Recognition of a bacterial PLAT domain-containing protein by a nanobody

A surface built mainly of beta strands offers a binder little to wrap around. On this target, a PLAT domain-containing protein from Bacteroidota, such a surface mixes carboxylates, small polar groups and hydrocarbon side chains, with loops and a helix at its margins. The chemical problem is to cover the nonpolar parts while compensating each polar group for the water it loses.

Target sequence: MQELNDLELSLLEGLTAKYPQLQSHILFLKVSERKATGEGLDVTLEYVVFNNEFDDTNALFSNGENIEIKGLKEGLSYVIDVTMGQITSIEFSTYKEKWDGKLTDFKILKAE

Starting nanobody sequence: QVQLQESGGGLVQAGGSLRLSCTTSGFDSYLYFISWFRQAPGEEREFVGAIRRRTGITDYADSVEGRFTISRDNAKNTFYLQMNSLKTEDTAVYYCARPAGVGPYPLRSAKDLVWGQGTQVTVSS

The two are predicted to dock like this:
């Protein structure tokens, strides 16, 4: 399993600002898979050595930031999946552009 | 423009089955999930279930768990609600809904969704 990268960590910080009970979860998350989908990237997250605390939180979260990536004209949107109080994935999507799924040379554009 | 259309409603005997369809058109961006709600006369819309488009992970209201199944046609922008073991209390107008923006979306919430026109399901005893 792989470590979270800086982009993933930054987006998860936004999530935990909205759902503060999830802040303690981040230390236990690893990336089990980064799977390119042609027009997106599915990042699957798994917990390592974490007590499995469930709650009723089921949400798809985004702060609406756009992400600039080398080679994409419109950049990326994203959503973070919270299922039964567990952070399960980060899903990146282009705006109908083909993309190899590589998260390099990115810049997060804050919504005004 | 994002649009949704439900179909497949009708009259069915208690214990029977129906399959509803939801077809969506427009941008695939922000199509994170499809949810189903229902509304009986004089009541507020009630969450029935949702399916996450990319993963297929589902969430169901307790009242329909084990009886209803949401699925997606892999080749089409069509989503299904399979309703089995129908009861008279399942009588309602059924709506599908989806996001049209980035979020956030609590999955059981009706807030900020784009809605179809609805399809009537009537379960007779």
């Amino acid at each position: 399993m792989q470590e979270l990268n800086d982009l993933e960590l930054s987006l998860l910080e936004g999530l935990t600002a909205k759902y503060p009970q999830l802040q303690s979860h981040i230390l236990f998350l690893k990336v089990s898979e980064r799977k390119a989908t042609g027009e997106g990237l599915d990042v699957t997250l798994e917990y390592v050595v974490f007590n499995n605390e469930f709650d009723d939180t089921n949400a798809l979260f985004s702060n609406g930031e756009n992400i600039e990536i080398k080679g994409l004209k419109e950049g990326l949107s994203y959503v973070i999946d919270v299922t039964m109080g567990q952070i399960t994935s980060i899903e990146f999507s282009t705006y109908k552009e083909k993309w190899d799924g590589k998260l390099t040379d990115f810049k997060i554009l804050k919504a005004e | 423009q994002v649009q949704l259309q439900e179909s497949g409603g009708g009259l069915v005997q208690a214990g029977g089955s129906l399959r509803l369809s939801c077809t969506t058109s427009g941008f695939d961006s922000y199509l994170y999930f499809i949810s189903w709600f229902r509304q009986a006369p004089g009541e507020e819309r009630e969450f029935v279930g949702a399916i996450r488009r990319r993963t297929g992970i589902t969430d169901y209201a307790d009242s329909v768990e084990g009886r209803f199944t949401i699925s997606r046609d892999n080749a089409k922008n069509t989503f299904y609600l399979q309703m089995n073991s129908l009861k008279t209390e399942d009588t309602a107008v059924y709506y599908c809904a989806r996001p049209a923006g980035v979020g956030p979306y609590p999955l059981r919430s009706a807030k900020d969704l784009v809605w179809g026109q609805g399809t009537q399901v009537t379960v007779s005893s």

All structures and outcomes here were computed, with each change judged from a predicted interface and nothing measured. Residues are numbered sequentially along each chain, without an antibody numbering scheme.

In the starting model, the binder's CDR1 laid Phe27, Tyr32 and Phe33 against target Lys96, Val79 and Leu60, respectively. In CDR2, Arg52 formed a salt bridge with target Asp81, and Arg54 with Asp42 and Glu91. CDR3 ran alongside a target strand, making backbone hydrogen bonds to Asn58 and Leu60. Each mutant was made from the best design up to that point, called the working design, and compared with it.

The first mutant, P106D, replaced a CDR3 proline that grazed target Asn58 and Ala59. Its predicted binding was on par with the working design, so proline stayed. The aspartate only brushed Asn58, while binder Arg52 gained a hydrogen bond to that residue and binder Ile57 met target Thr83. Position 106 was probably too peripheral for the charge to matter.

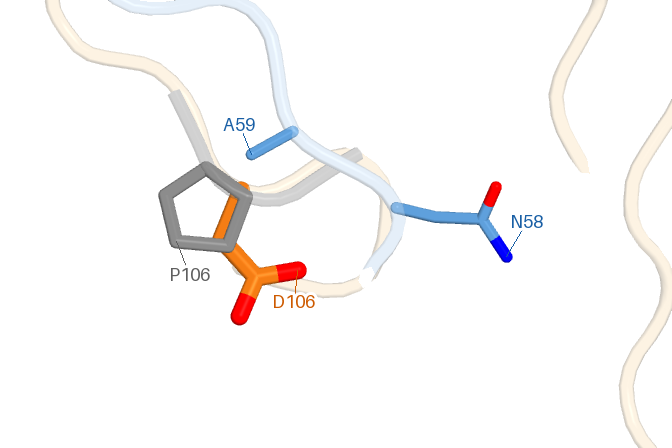
P106D beside target Asn58 and Ala59, with the old side chain gray, the new one orange and target residues blue. In every panel, a dashed line is a polar contact in that particular model; the text goes by what most predictions agree on, which may be fewer bonds.

G103Y put an aromatic ring on a CDR3 glycine that lightly touched target Ser62. The predicted affinity fell. No reliable pose emerged, but the loop may have lacked room for the ring or needed backbone angles that glycine adopts most easily.

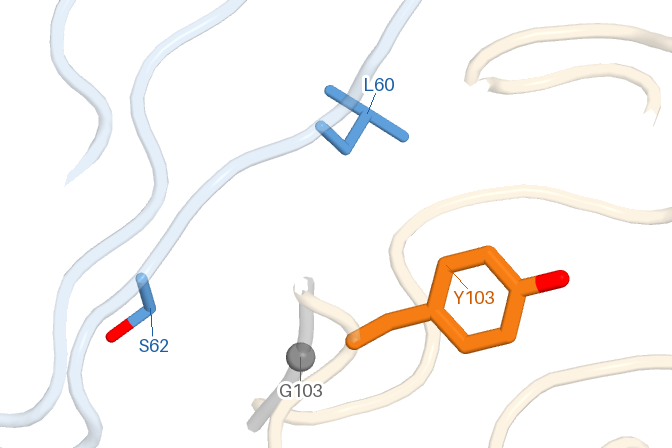
G103Y laid onto the earlier pose, near target Leu60 and Ser62.

G103Y/Y105H combined that replacement with one at binder Tyr105, whose backbone was hydrogen-bonded to that of target Leu60. The pair was expected to weaken binding. Its placement was uncertain, and since G103Y alone had been unfavorable, little could be concluded about the histidine.

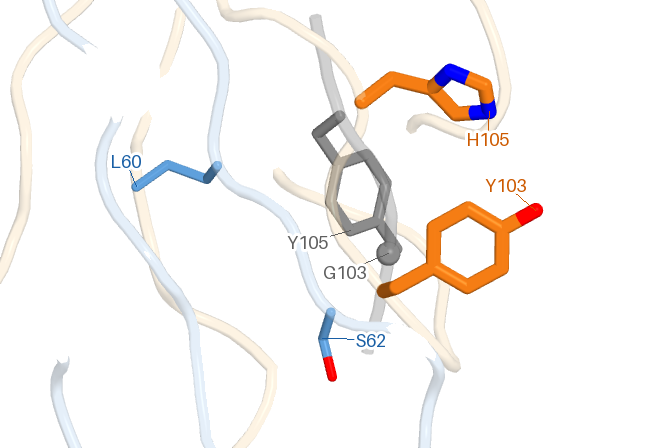
G103Y/Y105H superimposed on the earlier pose, with target Leu60 and Ser62.

Y30S removed a CDR1 ring in marginal contact with target Tyr95. The modelled association improved, and the mutant became the working design. Ser30 made no steady contact, but the whole binder shifted. Its Tyr32 reached target Glu91, and its Arg52 bonded to Asn58 and rested against Thr83. Binder Phe33 and Pro104 left target Leu60 and Phe61, and the Tyr105 backbone bond was lost. This exchange of contacts did not clearly explain the gain.

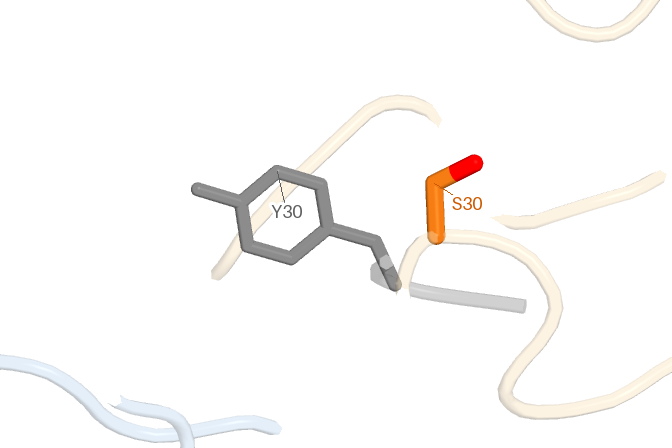
Y30S, with the old binder laid onto the new pose and no target residue near enough to draw.

V102T altered a CDR3 valine that now lay against target Leu60. Were the binder to take it on, the predicted result would be a large loss of binding. The mutant could not be placed with confidence. Threonine has nearly the shape of valine, so the likely cost in this pose was a hydroxyl pressed against leucine without a bonding partner.

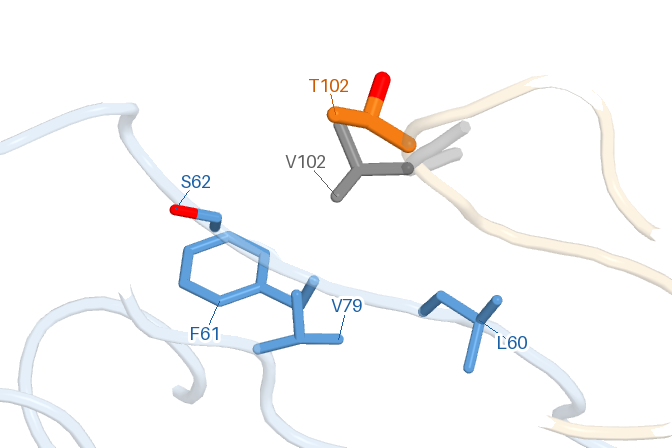
V102T on the earlier pose, among target Leu60, Phe61, Ser62 and Val79.

Y32A/R54D changed two binder loops. Tyr32 had covered target Leu60, Val79 and Glu91, while Arg54 had formed salt bridges with Asp42 and Glu91, touched Ser89 and hydrogen-bonded to Thr44. The mutant was predicted to bind far more loosely than the working design. No dependable pose was found. Either the lost aromatic surface or a negative charge facing two carboxylates could have been responsible.

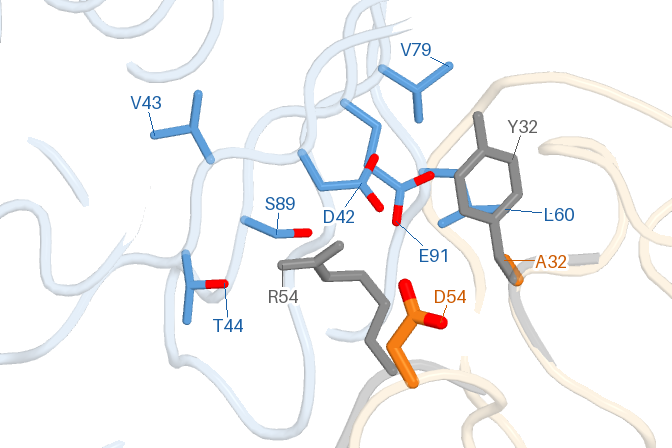
Y32A/R54D on the earlier pose, with target Asp42, Thr44, Leu60, Val79 and Glu91.

R54Q changed only the arginine that bridged target Asp42 and Glu91. The computed affinity fell sharply, and the binding geometry was unresolved. Glutamine can still donate hydrogen bonds, which suggested that this acidic patch needed arginine's charge, its reach, or both.

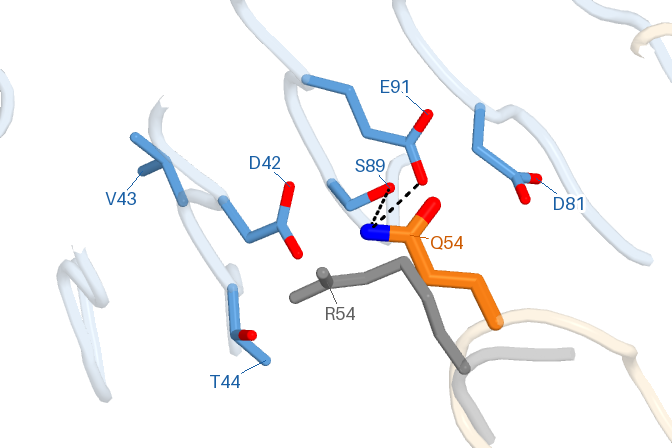
R54Q near target Asp42, Thr44, Ser89 and Glu91.

R52H/P99L replaced binder Arg52, which paired with target Asp81 and hydrogen-bonded to Asn58 and Thr83, and CDR3 Pro99, which leaned on target Leu60. The expectation was weaker binding. There was no trustworthy pose to inspect. A short, mostly neutral histidine might have failed to sustain the salt bridge, but losing proline could also have loosened CDR3.

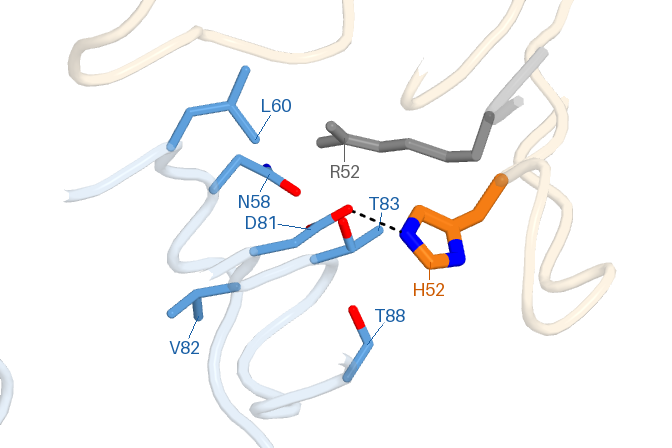
The R52H replacement near target Asn58, Leu60, Asp81 and Thr83.

V102P/P104F exchanged the binder valine resting on target Leu60 and a proline that skimmed target Tyr19, Asn58 and Ala59. The modelled association improved greatly, and both replacements were carried forward. In a shifted pose, Pro102 lay against target Asn63 and Gly64, and Phe104 settled among Leu15, Tyr19, Ala59 and Phe61. Binder Ser29, Tyr32 and Phe33 gained contact with target Tyr95, Ser62 and Leu60, respectively, although Tyr32 left Glu91, and Arg52 gave up its Asn58 bond and its packing against Thr83. Burial of the phenyl ring in a hydrophobic cluster was a plausible cause, but this mutant could not separate the two replacements.

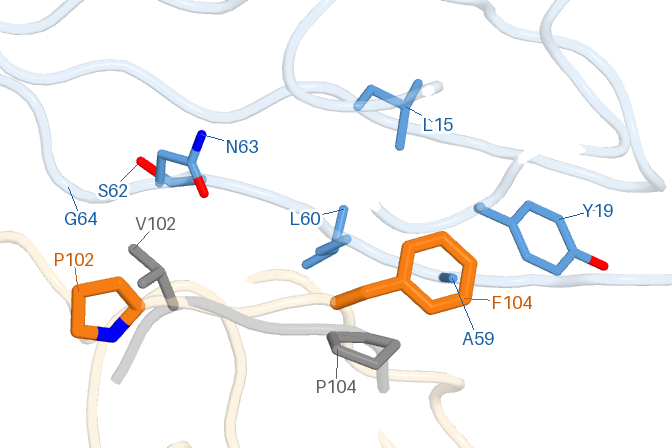
V102P/P104F, with the old binder laid onto the new pose, near target Leu15, Tyr19, Ala59, Asn63 and Gly64.

R52H/Y105F altered binder Arg52, which held target Asp81 and Thr83, and Tyr105, whose backbone again bonded to target Leu60. Adopting the pair would, by prediction, cost a great deal of binding. Phe105 kept the backbone bond, but His52 made only a hydrogen bond to Asp81. Binder Arg53 gained a salt bridge to target Glu91, while Ser29, Tyr32 and Arg54 lost their respective contacts with target Tyr95, Ser62 and Ser93. The missing Asp81 salt bridge was a likely factor, though removal of the tyrosine hydroxyl may have contributed.

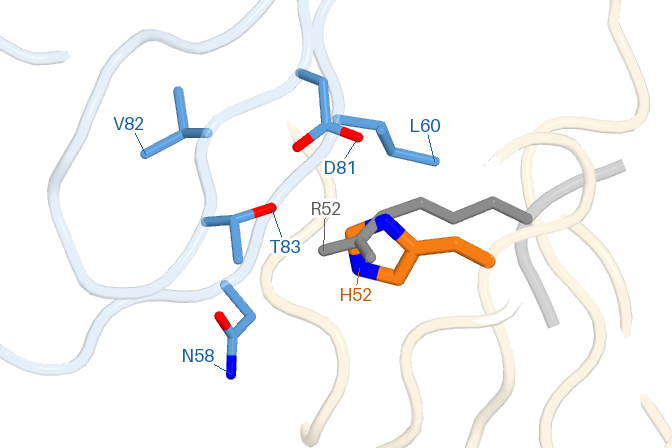
The R52H replacement with target Asn58, Leu60, Asp81 and Thr83.

S30Y/I57R restored the original CDR1 tyrosine and replaced a CDR2 isoleucine, at positions with no steady target contact. The mutant was predicted to bind more tightly and became the working design. Tyr30 found no lasting partner, whereas Arg57 joined Arg52 in forming a salt bridge to target Asp81 and a hydrogen bond to Thr83. The added charge pairing could account for the gain, although I57R was not examined alone.

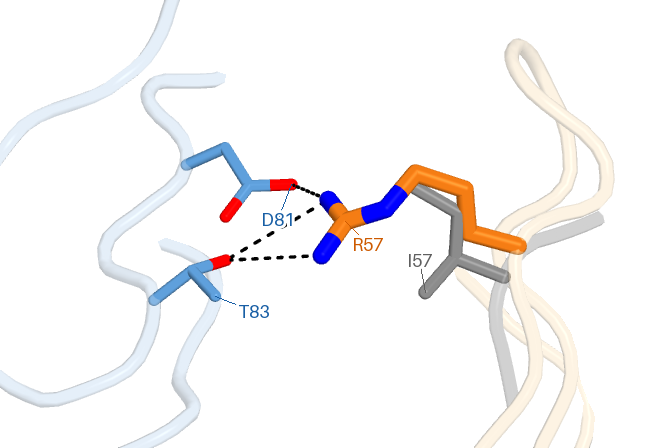
The I57R replacement beside target Asp81 and Thr83.

G103L added a branched side chain to the binder glycine, whose backbone by now hydrogen-bonded to that of target Ser62. The predicted affinity dropped steeply. No pose was well defined, but crowding or a change in loop shape could have broken the backbone pairing.

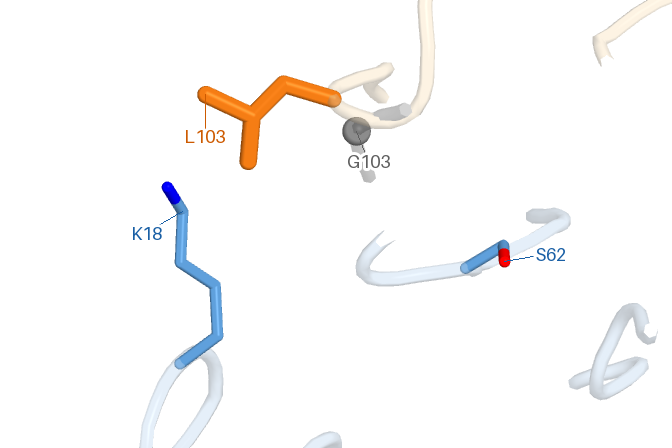
G103L laid onto the earlier pose, near target Lys18 and Ser62.

G103W placed an indole at the same glycine opposite target Ser62. It was expected to weaken binding severely, and it yielded no credible pose. Tyrosine, leucine and tryptophan had all been disfavored, consistent with a need for glycine's small size or its conformational freedom.

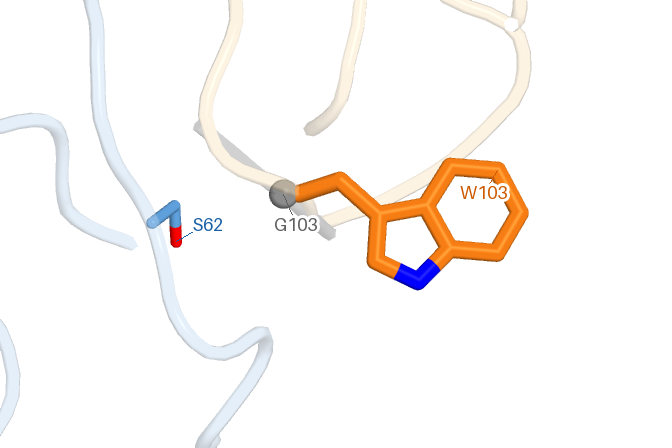
G103W beside target Ser62.

F104M substituted a flexible thioether for the binder ring lodged among target Leu15, Tyr19, Ala59 and Phe61. The modelled association deteriorated greatly. Methionine retained Tyr19 and Phe61 but lost Leu15 and Ala59. Binder Arg57 also lost its salt bridge, and Arg54 pressed against target Asp42 and traded its bond to Ser93 for one to Ser89. Hydrophobicity alone seemed insufficient, perhaps because a broad, rigid ring filled the cluster better.

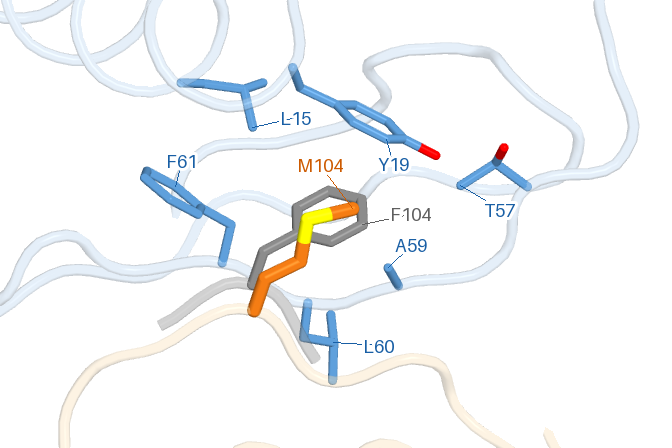
F104M among target Leu15, Tyr19, Ala59 and Phe61.

R52H/G103D replaced both the arginine engaging target Asp81 and Thr83 and the glycine paired with target Ser62. Were the binder to carry both, a large loss of binding would be expected. The complex could not be modelled with assurance, and the salt bridge, the backbone pairing or both might have suffered.

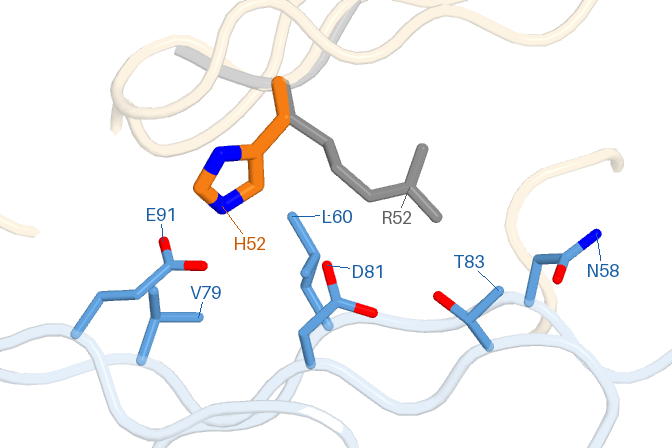
The R52H replacement on the earlier pose, near target Asn58, Leu60, Asp81 and Thr83.

R52L changed that arginine alone, offering a hydrocarbon to target Asp81 and Thr83. Predicted binding was far looser than for the working design. Leu52 made neither polar interaction and lay against target Leu60, which binder Phe33 no longer covered. Arg57 apparently could not substitute for Arg52, despite sharing its partners.

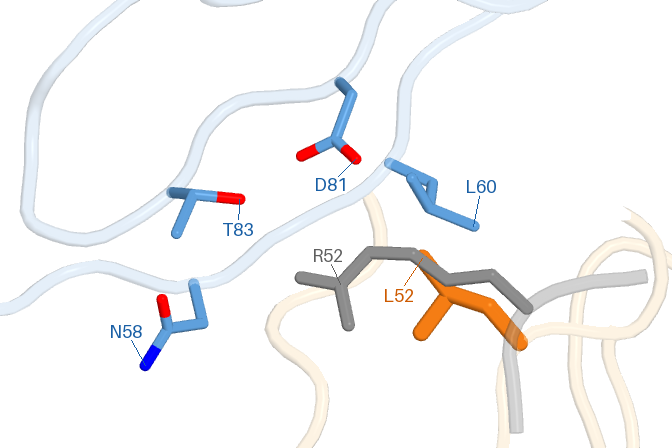
R52L with target Asn58, Leu60, Asp81 and Thr83.

P102H replaced the CDR3 proline lying against target Asn63 and Gly64. The predicted affinity rose, and the replacement was kept. His102 held the same neighbors, and binder Tyr32 gained a hydrogen bond to the backbone of target Ser62. Histidine may have suited this polar loop, a different setting from the leucine that position 102 faced when threonine was tried, or it may have let the nearby residues settle.

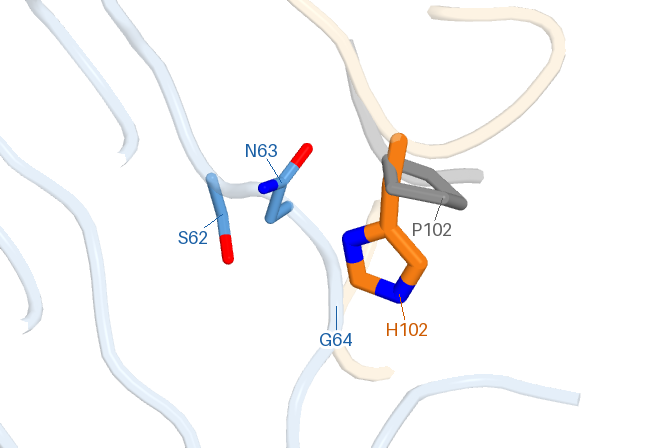
P102H beside target Ser62, Asn63 and Gly64.

This mutant was the best of the series, with a confidently modelled interface and predicted binding far better than at the start. Because position 30 had returned to tyrosine, its net difference from the starting nanobody was I57R/V102H/P104F.

Final nanobody sequence: QVQLQESGGGLVQAGGSLRLSCTTSGFDSYLYFISWFRQAPGEEREFVGAIRRRTGRTDYADSVEGRFTISRDNAKNTFYLQMNSLKTEDTAVYYCARPAGHGFYPLRSAKDLVWGQGTQVTVSS

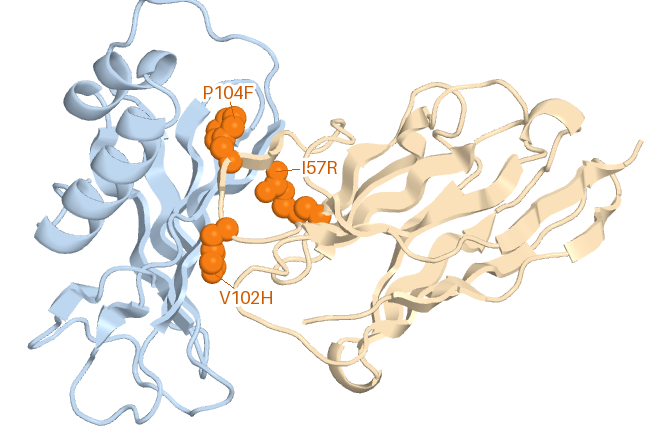
The final complex, with the target pale blue, the binder pale orange and the side chains that differ from the start as orange spheres.

The predictions favored a binder that met the target's carboxylates with long, positively charged CDR2 side chains: Arg52 and Arg57 at target Asp81 and Thr83, and Arg54 at Asp42, Glu91, Ser93 and the Phe92 backbone. They favored aromatic rings over the nonpolar surface, with binder Phe104 among target Leu15, Tyr19, Ala59 and Phe61, and binder Tyr32 and Phe33 around target Leu60. CDR3 was aligned by backbone bonds from Gly103, Tyr105 and Leu107 to target Ser62, Leu60 and Asn58, and histidine was preferred to proline at 102, beside target Asn63 and Gly64. Binder position 106 tolerated aspartate. The changes to avoid, by the same predictions, were loss of arginine at 52 or 54, bulk at 103, methionine in place of the ring at 104, and threonine at 102 when it faced target Leu60.